Target, the hydrogenase maturation factor HypC from Azotobacter chroococcum mcd 1: MCLAIPVRIEELLDEQSAVACIGGLRKTINVALLDDLKVGDYVILHVGFALQKLDEAEARRTLALLAELGQLAEAEQAAQGDAS

Starting design, an 85-residue minibinder: SKALVRAVEKRFRKMAELAEEYAEKGELTFREALSLFLEIADVERKILAAHGFSKKEIDELVERHWKAFLKFVEEVFKKLGLPIN

Backbone model:
């Protein structure tokens, strides 16, 4: 199952690239589609691209739901295919 | 508003540019490019709906850009000799 994963922006590298923390690992992702991104923002990641900024409360709730339902391993596996 | 529509259309066009760039680098497949567009389209539909656009207006906008995106990316992948399936 392919899930859109909330990830937190840890560092801004340039107009196209940022570092996000995914499952405890720092990975470079493409952020060229987003405006006004800041360190600490949460985004939806798909195929290595950040697609949308999320409200922090919504992002934390989504991550908590994934963890509760045992789906975090599946989401992390999908993210590894994109981010590493 | 007209500014919102232009911003949405700019992101669709930016996705096409990124799809070409990453296909040229061997870092994006045809199926992944289509999947990215569809996911961005879902995001844009929600934004437009939240700003009062009708389903008909949203569908027409997205369909027009989908058709353009598909034609462009198909041409890019064919030019590069990459699979289209």
């Amino acid at each position: 199952m392919c899930l859109a994963i909330p990830v937190r922006i840890e560092e801004l590298l340039d107009e196209q690239s940022a570092v996000a923390c995914i499952g405890g690992l720092r990975k470079t992702i493409n952020v060229a589609l987003l405006d006004d991104l800041k360190v600490g923002d949460y985004v939806i990641l798909h195929v290595g691209f950040a697609l949308q900024k999320l409200d922090e409360a919504e992002a934390r709730r989504t991550l908590a739901l994934l963890a509760e339902l045992g789906q975090l391993a599946e989401a992390e596996q999908a993210a590894q295919g994109d981010a590493s | 508003s007209k500014a919102l529509v232009r911003a949405v259309e700019k992101r669709f066009r930016k996705m096409a540019e990124l799809a070409e760039e990453y296909a040229e680098k061997g870092e994006l497949t045809f199926r992944e490019a289509l999947s990215l567009f569809l996911e961005i389209a879902d995001v844009e539909r929600k934004i437009l709906a939240a700003h009062g656009f009708s389903k008909k207006e949203i569908d027409e906008l997205v369909e027009r850009h989908w058709k353009a995106f598909l034609k462009f990316v198909e041409e890019v992948f064919k030019k590069l000799g990459l699979p289209i399936n």

The site combines strand and loop residues of HypC, and two binder helices cover it. From helix 1, Lys14 and Leu18 rest on target Leu33, Leu18 also meets target Ala32 and Phe49, and Tyr22 lies against Phe49 while hydrogen-bonding to target Asn30. From helix 2, Ser35 hydrogen-bonds to target His46, and Glu32, Leu36, Glu39, Ile40 and Val43 together cover target Leu33, His46, Val47, Phe49, Leu51 and Gln52.

Nothing here is measured in a lab: the structures are predicted, and each effect is judged from the computed interface. Each candidate is built on the best design so far, the incumbent, and compared with it.

## Candidate 1: Lys14→Trp

The predicted interaction between the target and the Lys14→Trp variant suffers badly. Lysine on helix 1 lies against target Leu33, whereas with tryptophan the binder cannot be placed reliably. A rigid indole may be too bulky for a spot that a flexible chain fits.

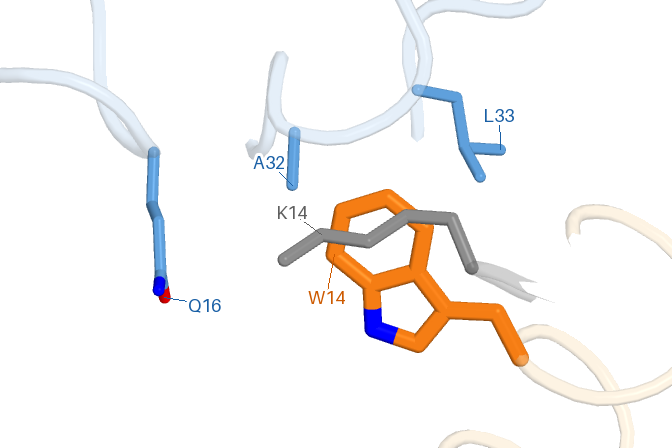
Lys14→Trp, with the old side chain in gray, the new one in orange, and target Gln16, Ala32 and Leu33 in blue. Here and below, any dashes link polar atoms that lie close in one sampled model; a bond that most other predictions lack is treated as absent in the text.

## Candidate 2: Met15→Trp

I'd call Met15→Trp a loser for predicted binding, by a wide margin. This helix 1 methionine only grazes target Leu33, and the variant has no dependable bound arrangement. Slight contact with the target need not mean there is room for a large ring.

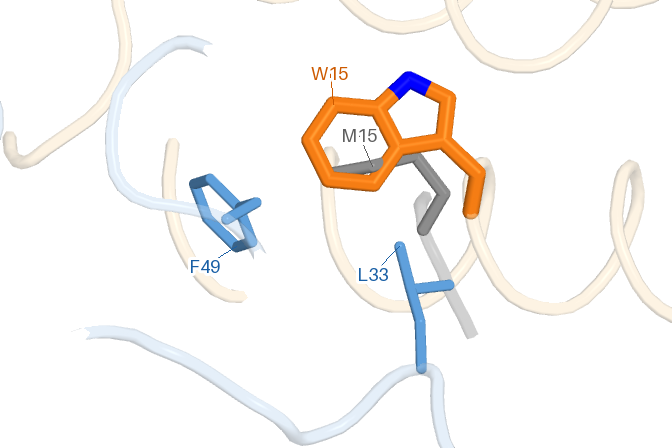
Met15→Trp beside target Leu33 and Phe49.

## Candidate 3: Val43→Ile

The Val43→Ile substitution seems to help modelled binding. Valine on helix 2 contacts target Gln52, and isoleucine keeps that contact while also reaching target Leu51. One extra carbon plausibly extends the hydrophobic packing without giving up the branched shape. This variant becomes the incumbent.

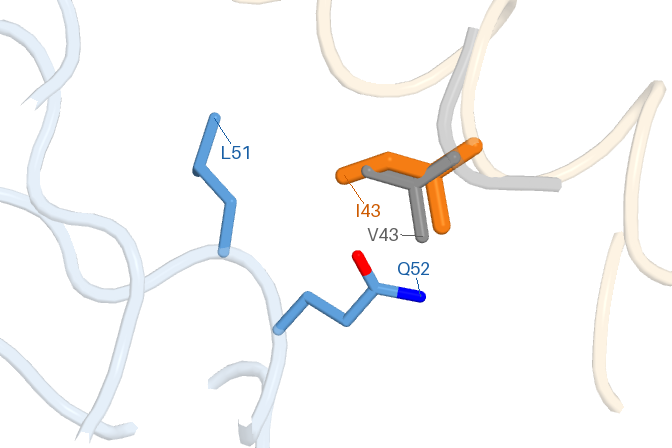
Val43→Ile with target Leu51 and Gln52.

## Candidate 4: Arg11→Phe

Introducing Arg11→Phe into the binder sharply lowers its predicted affinity. Arginine on helix 1 just brushes target Leu33, and phenylalanine leaves no trustworthy complex to inspect. This rim position may need a flexible, water-compatible side chain.

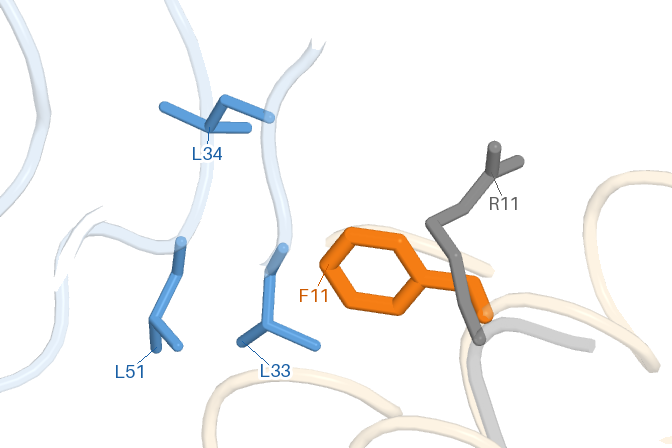
Arg11→Phe near target Leu33, Leu34 and Leu51.

## Candidate 5: Ser35→Lys

For the Ser35→Lys variant, the computed verdict is a severely impaired binder. Serine hydrogen-bonds to target His46, while the lysine variant's placement is uncertain. A long, charged chain probably cannot stand in for a small hydroxyl so close to the target.

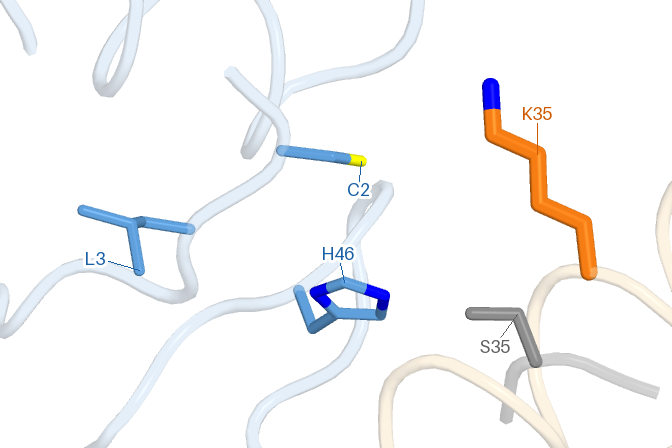
Ser35→Lys with target Cys2, Leu3 and His46.

## Candidate 6: Lys14→Thr

The predicted affinity class for Lys14→Thr is essentially unaltered. Threonine retains the contact with target Leu33, suggesting that neither lysine's length nor its charge is required. Elsewhere, binder Tyr22 gains packing against target Asn30, and binder Leu36 loses target Val47. Binder Glu32 gains a hydrogen bond to the backbone of target Asp82 but also nears its negative charge. These shifts may cancel, and the incumbent keeps Lys14.

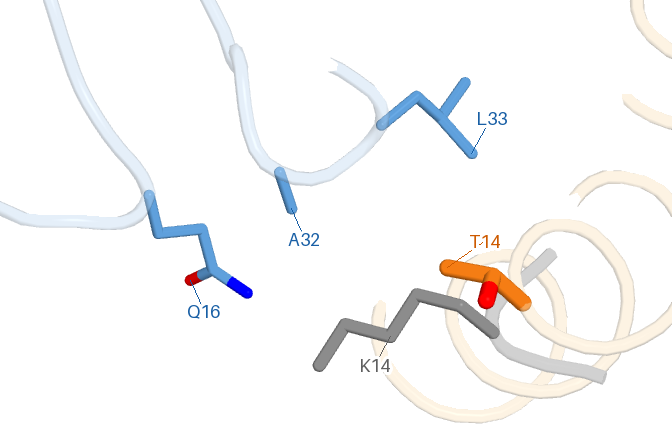
Lys14→Thr beside target Gln16, Ala32 and Leu33.

## Candidate 7: Ile43→Tyr

The modelled interaction between the target and the Ile43→Tyr variant suffers. Tyrosine keeps target Gln52 but trades target Leu51 for Ile44. New contacts elsewhere, including a hydrogen bond from binder Arg11 to Gln52, do not make up the difference. The ring likely fits the Leu51 patch less well than isoleucine, which stays.

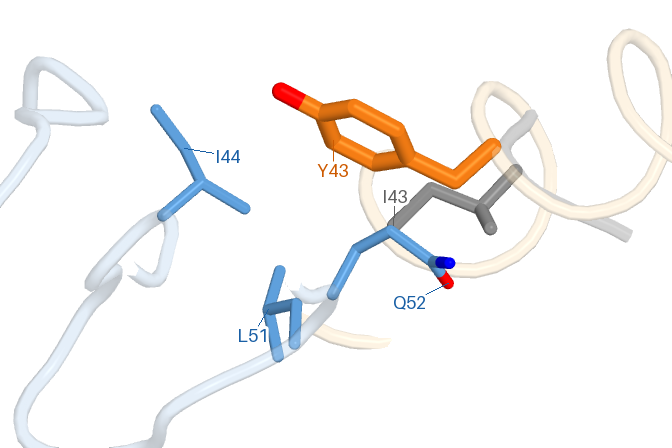
Ile43→Tyr with target Ile44, Leu51 and Gln52.

## Candidate 8: Ile40→Leu

I'd call Ile40→Leu a winner for predicted binding. In the incumbent, this helix 2 isoleucine sits against target Leu51, which leucine only skims, so the contacts do not explain the gain. Leucine's greater preference for helices is one possible reason. Leu40 is carried forward alongside Ile43.

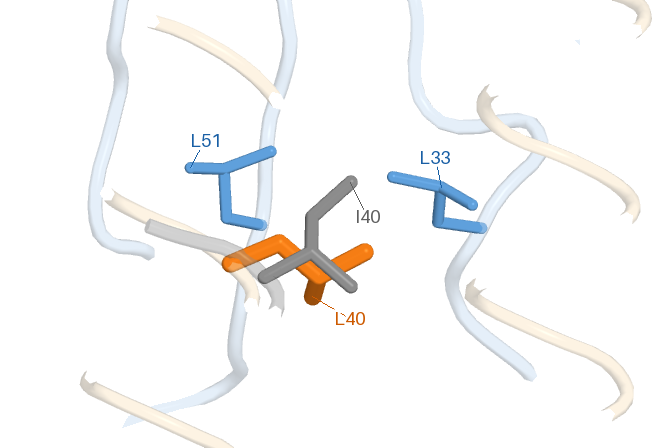
Ile40→Leu near target Leu33 and Leu51.

## Candidate 9: Ser35→His

The Ser35→His substitution seems to hurt computed binding greatly. The hydrogen bond to target His46 gives way to glancing contacts with target Met1, Cys2 and His46. Added packing elsewhere, such as binder Leu38 on Met1, does not compensate. Together with the lysine result, this suggests that position 35 needs a small hydrogen-bonding group.

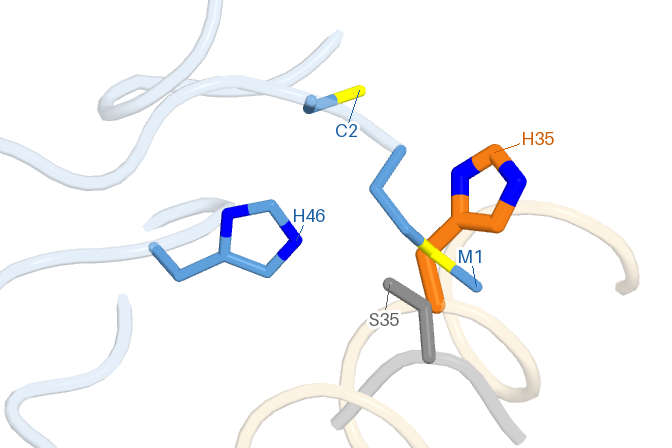
Ser35→His with target Met1, Cys2 and His46.

## Candidate 10: Arg11→Tyr

Introducing Arg11→Tyr into the binder lowers its expected affinity steeply. In place of arginine's light contact with target Leu33, there is no reliable docking at all. Tyrosine fares like phenylalanine despite its hydroxyl, which points to either the ring or the lost charge.

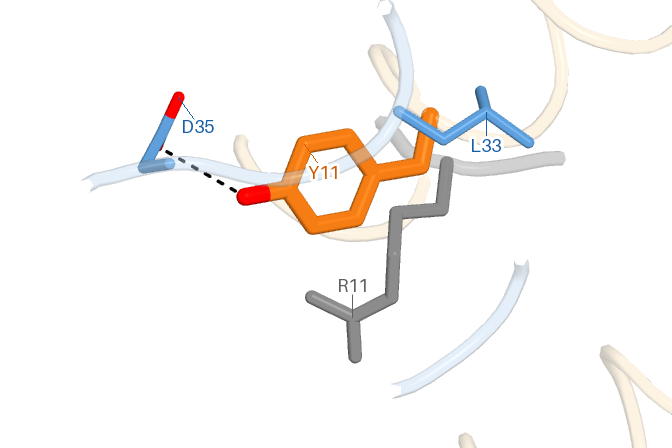
Arg11→Tyr near target Leu33 and Asp35.

## Candidate 11: Ile43→Thr

For the Ile43→Thr variant, the predicted verdict is a slightly impaired binder. The shorter, more polar threonine holds target Gln52 but loses target Leu51. Binder Glu39 also loses Leu51, while gaining target Cys2. As with valine and tyrosine, missing Leu51 appears to carry a cost.

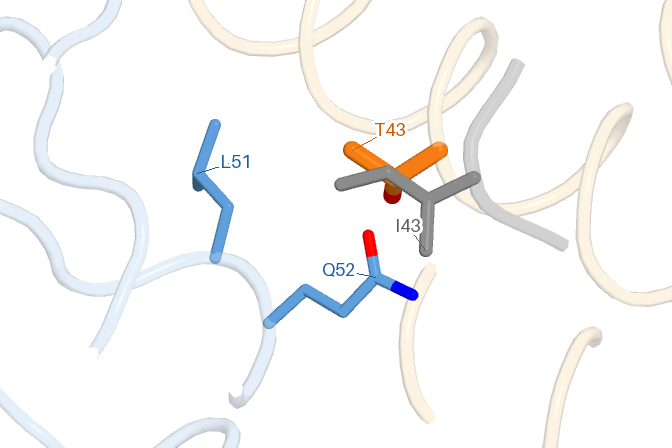
Ile43→Thr beside target Leu51 and Gln52.

## Candidate 12: Ile47→Tyr

The computed affinity class for Ile47→Tyr is compromised. Isoleucine, late in helix 2, lightly touches target Gln52, while tyrosine makes no consistent target contact. Helix 1 gains contacts, including a hydrogen bond from binder Glu21 to target Gln16, so the ring may shift the binder into a less favorable seating.

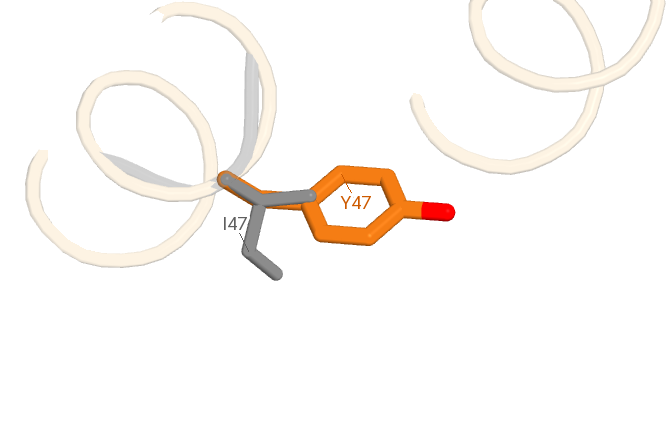
Ile47→Tyr, with the old binder laid onto the new pose and no target residue close enough to draw.

## Candidate 13: Met15→Phe

The predicted interaction between the target and the Met15→Phe variant suffers heavily. Methionine is in marginal contact with target Leu33 and Leu51. Phenylalanine sits more fully on Leu33, and binder Ser35 and Leu36 gain target Met1 and Leu51, respectively. These added contacts do not account for the loss, though both aromatics tried here may disturb the packing between the binder's helices.

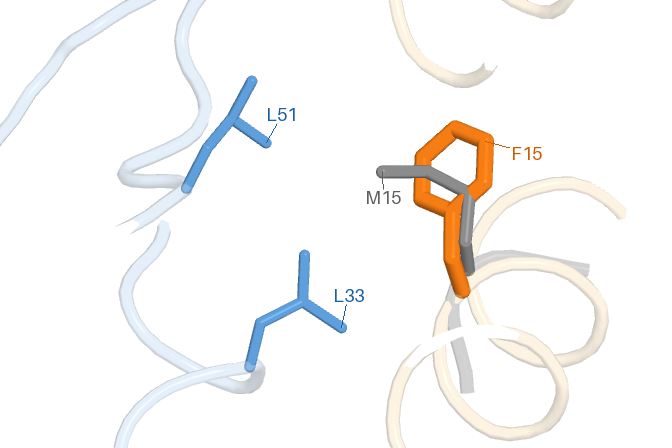
Met15→Phe with target Leu33 and Leu51.

## Candidate 14: Ile47→Arg

I'd call Ile47→Arg a narrow winner for modelled binding. Both side chains only graze target Gln52, so no new contact explains it. A flexible, charged residue may suit this edge better than isoleucine or tyrosine. Arg47 joins Leu40 and Ile43 in the incumbent.

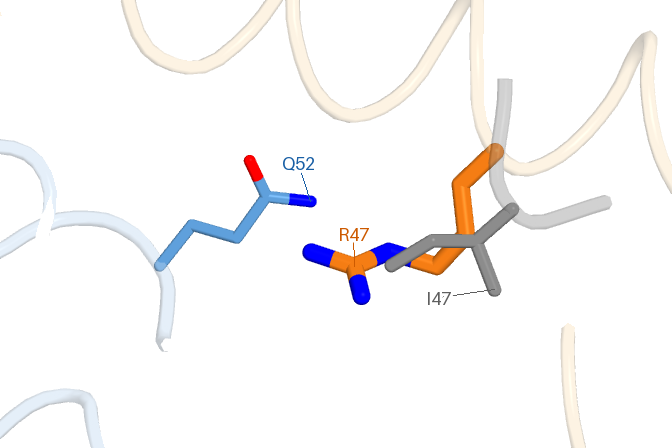
Ile47→Arg near target Gln52.

## Candidate 15: Arg64→Lys

The Arg64→Lys substitution seems to do next to nothing for predicted binding. Neither residue at this helix 3 position makes lasting contact with the target, and the positive charge is conserved. The incumbent keeps Arg64.

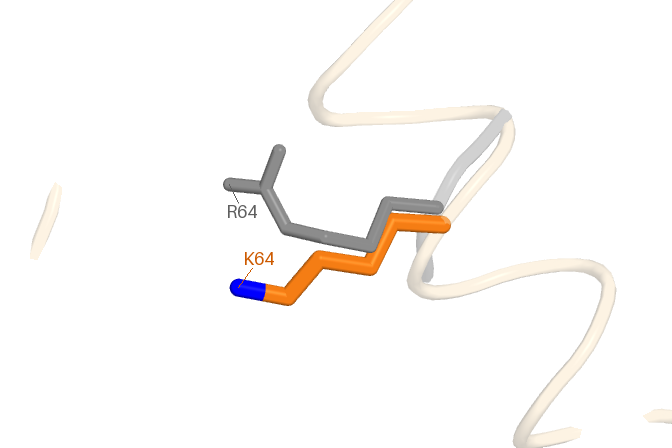
Arg64→Lys, with no target residue near enough to show.

## Candidate 16: Glu32→Phe

Introducing Glu32→Phe into the binder lowers its computed affinity. Glutamate, early in helix 2, rests on target Val47 close to the like charge of target Asp82. Phenylalanine removes that pairing, keeps Val47 and adds target Gly81, Asp82 and Ala83, so the contacts leave the loss unexplained. Packing against the target's possibly mobile tail may be worth little. Glu32 stays.

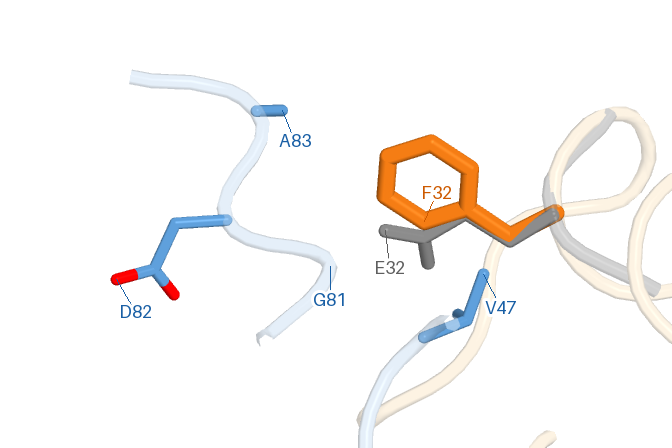
Glu32→Phe with target Val47, Gly81, Asp82 and Ala83.

## The resulting design

The best design is candidate 14, carrying Ile40→Leu + Val43→Ile + Ile47→Arg. It is predicted to bind far better than the starting design, and its interface is modelled with confidence.

Its sequence: SKALVRAVEKRFRKMAELAEEYAEKGELTFREALSLFLELADIERKRLAAHGFSKKEIDELVERHWKAFLKFVEEVFKKLGLPIN

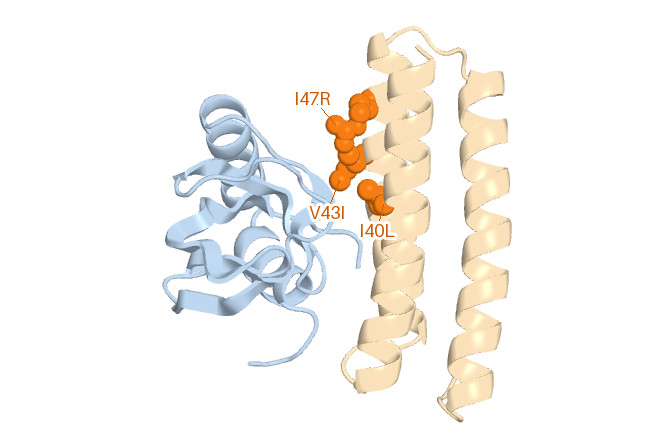
The whole final complex, with the target in pale blue, the binder in pale orange, and side chains that differ from the start as orange spheres.

## What HypC wants from a binder

The predictions favor aliphatic packing flanked by hydrogen bonds. Binder Leu18 covers target Ala32, Leu33 and Phe49, binder Leu36 covers target His46, Val47 and Phe49, and binder Glu39 lies against target Ala4, His46 and Leu51. Binder Tyr22 bonds to target Asn30. These four positions are not varied, so the case for them is structural only.

Among the binder positions tested, the predictions favor a small serine at 35 to bond with target His46, and isoleucine at 43 to span target Leu51 and Gln52. They prefer leucine at 40, glutamate over phenylalanine at 32 and, slightly, arginine at 47. Position 14 accepts lysine or threonine against target Leu33, while Arg11 and Met15 beat every replacement tried.

They disfavor larger residues at 35 and aromatic substitutions wherever tried, most strongly at 11, 14 and 15 around target Leu33 and at 35 itself. On this surface, a ring that adds contacts can still lower predicted affinity.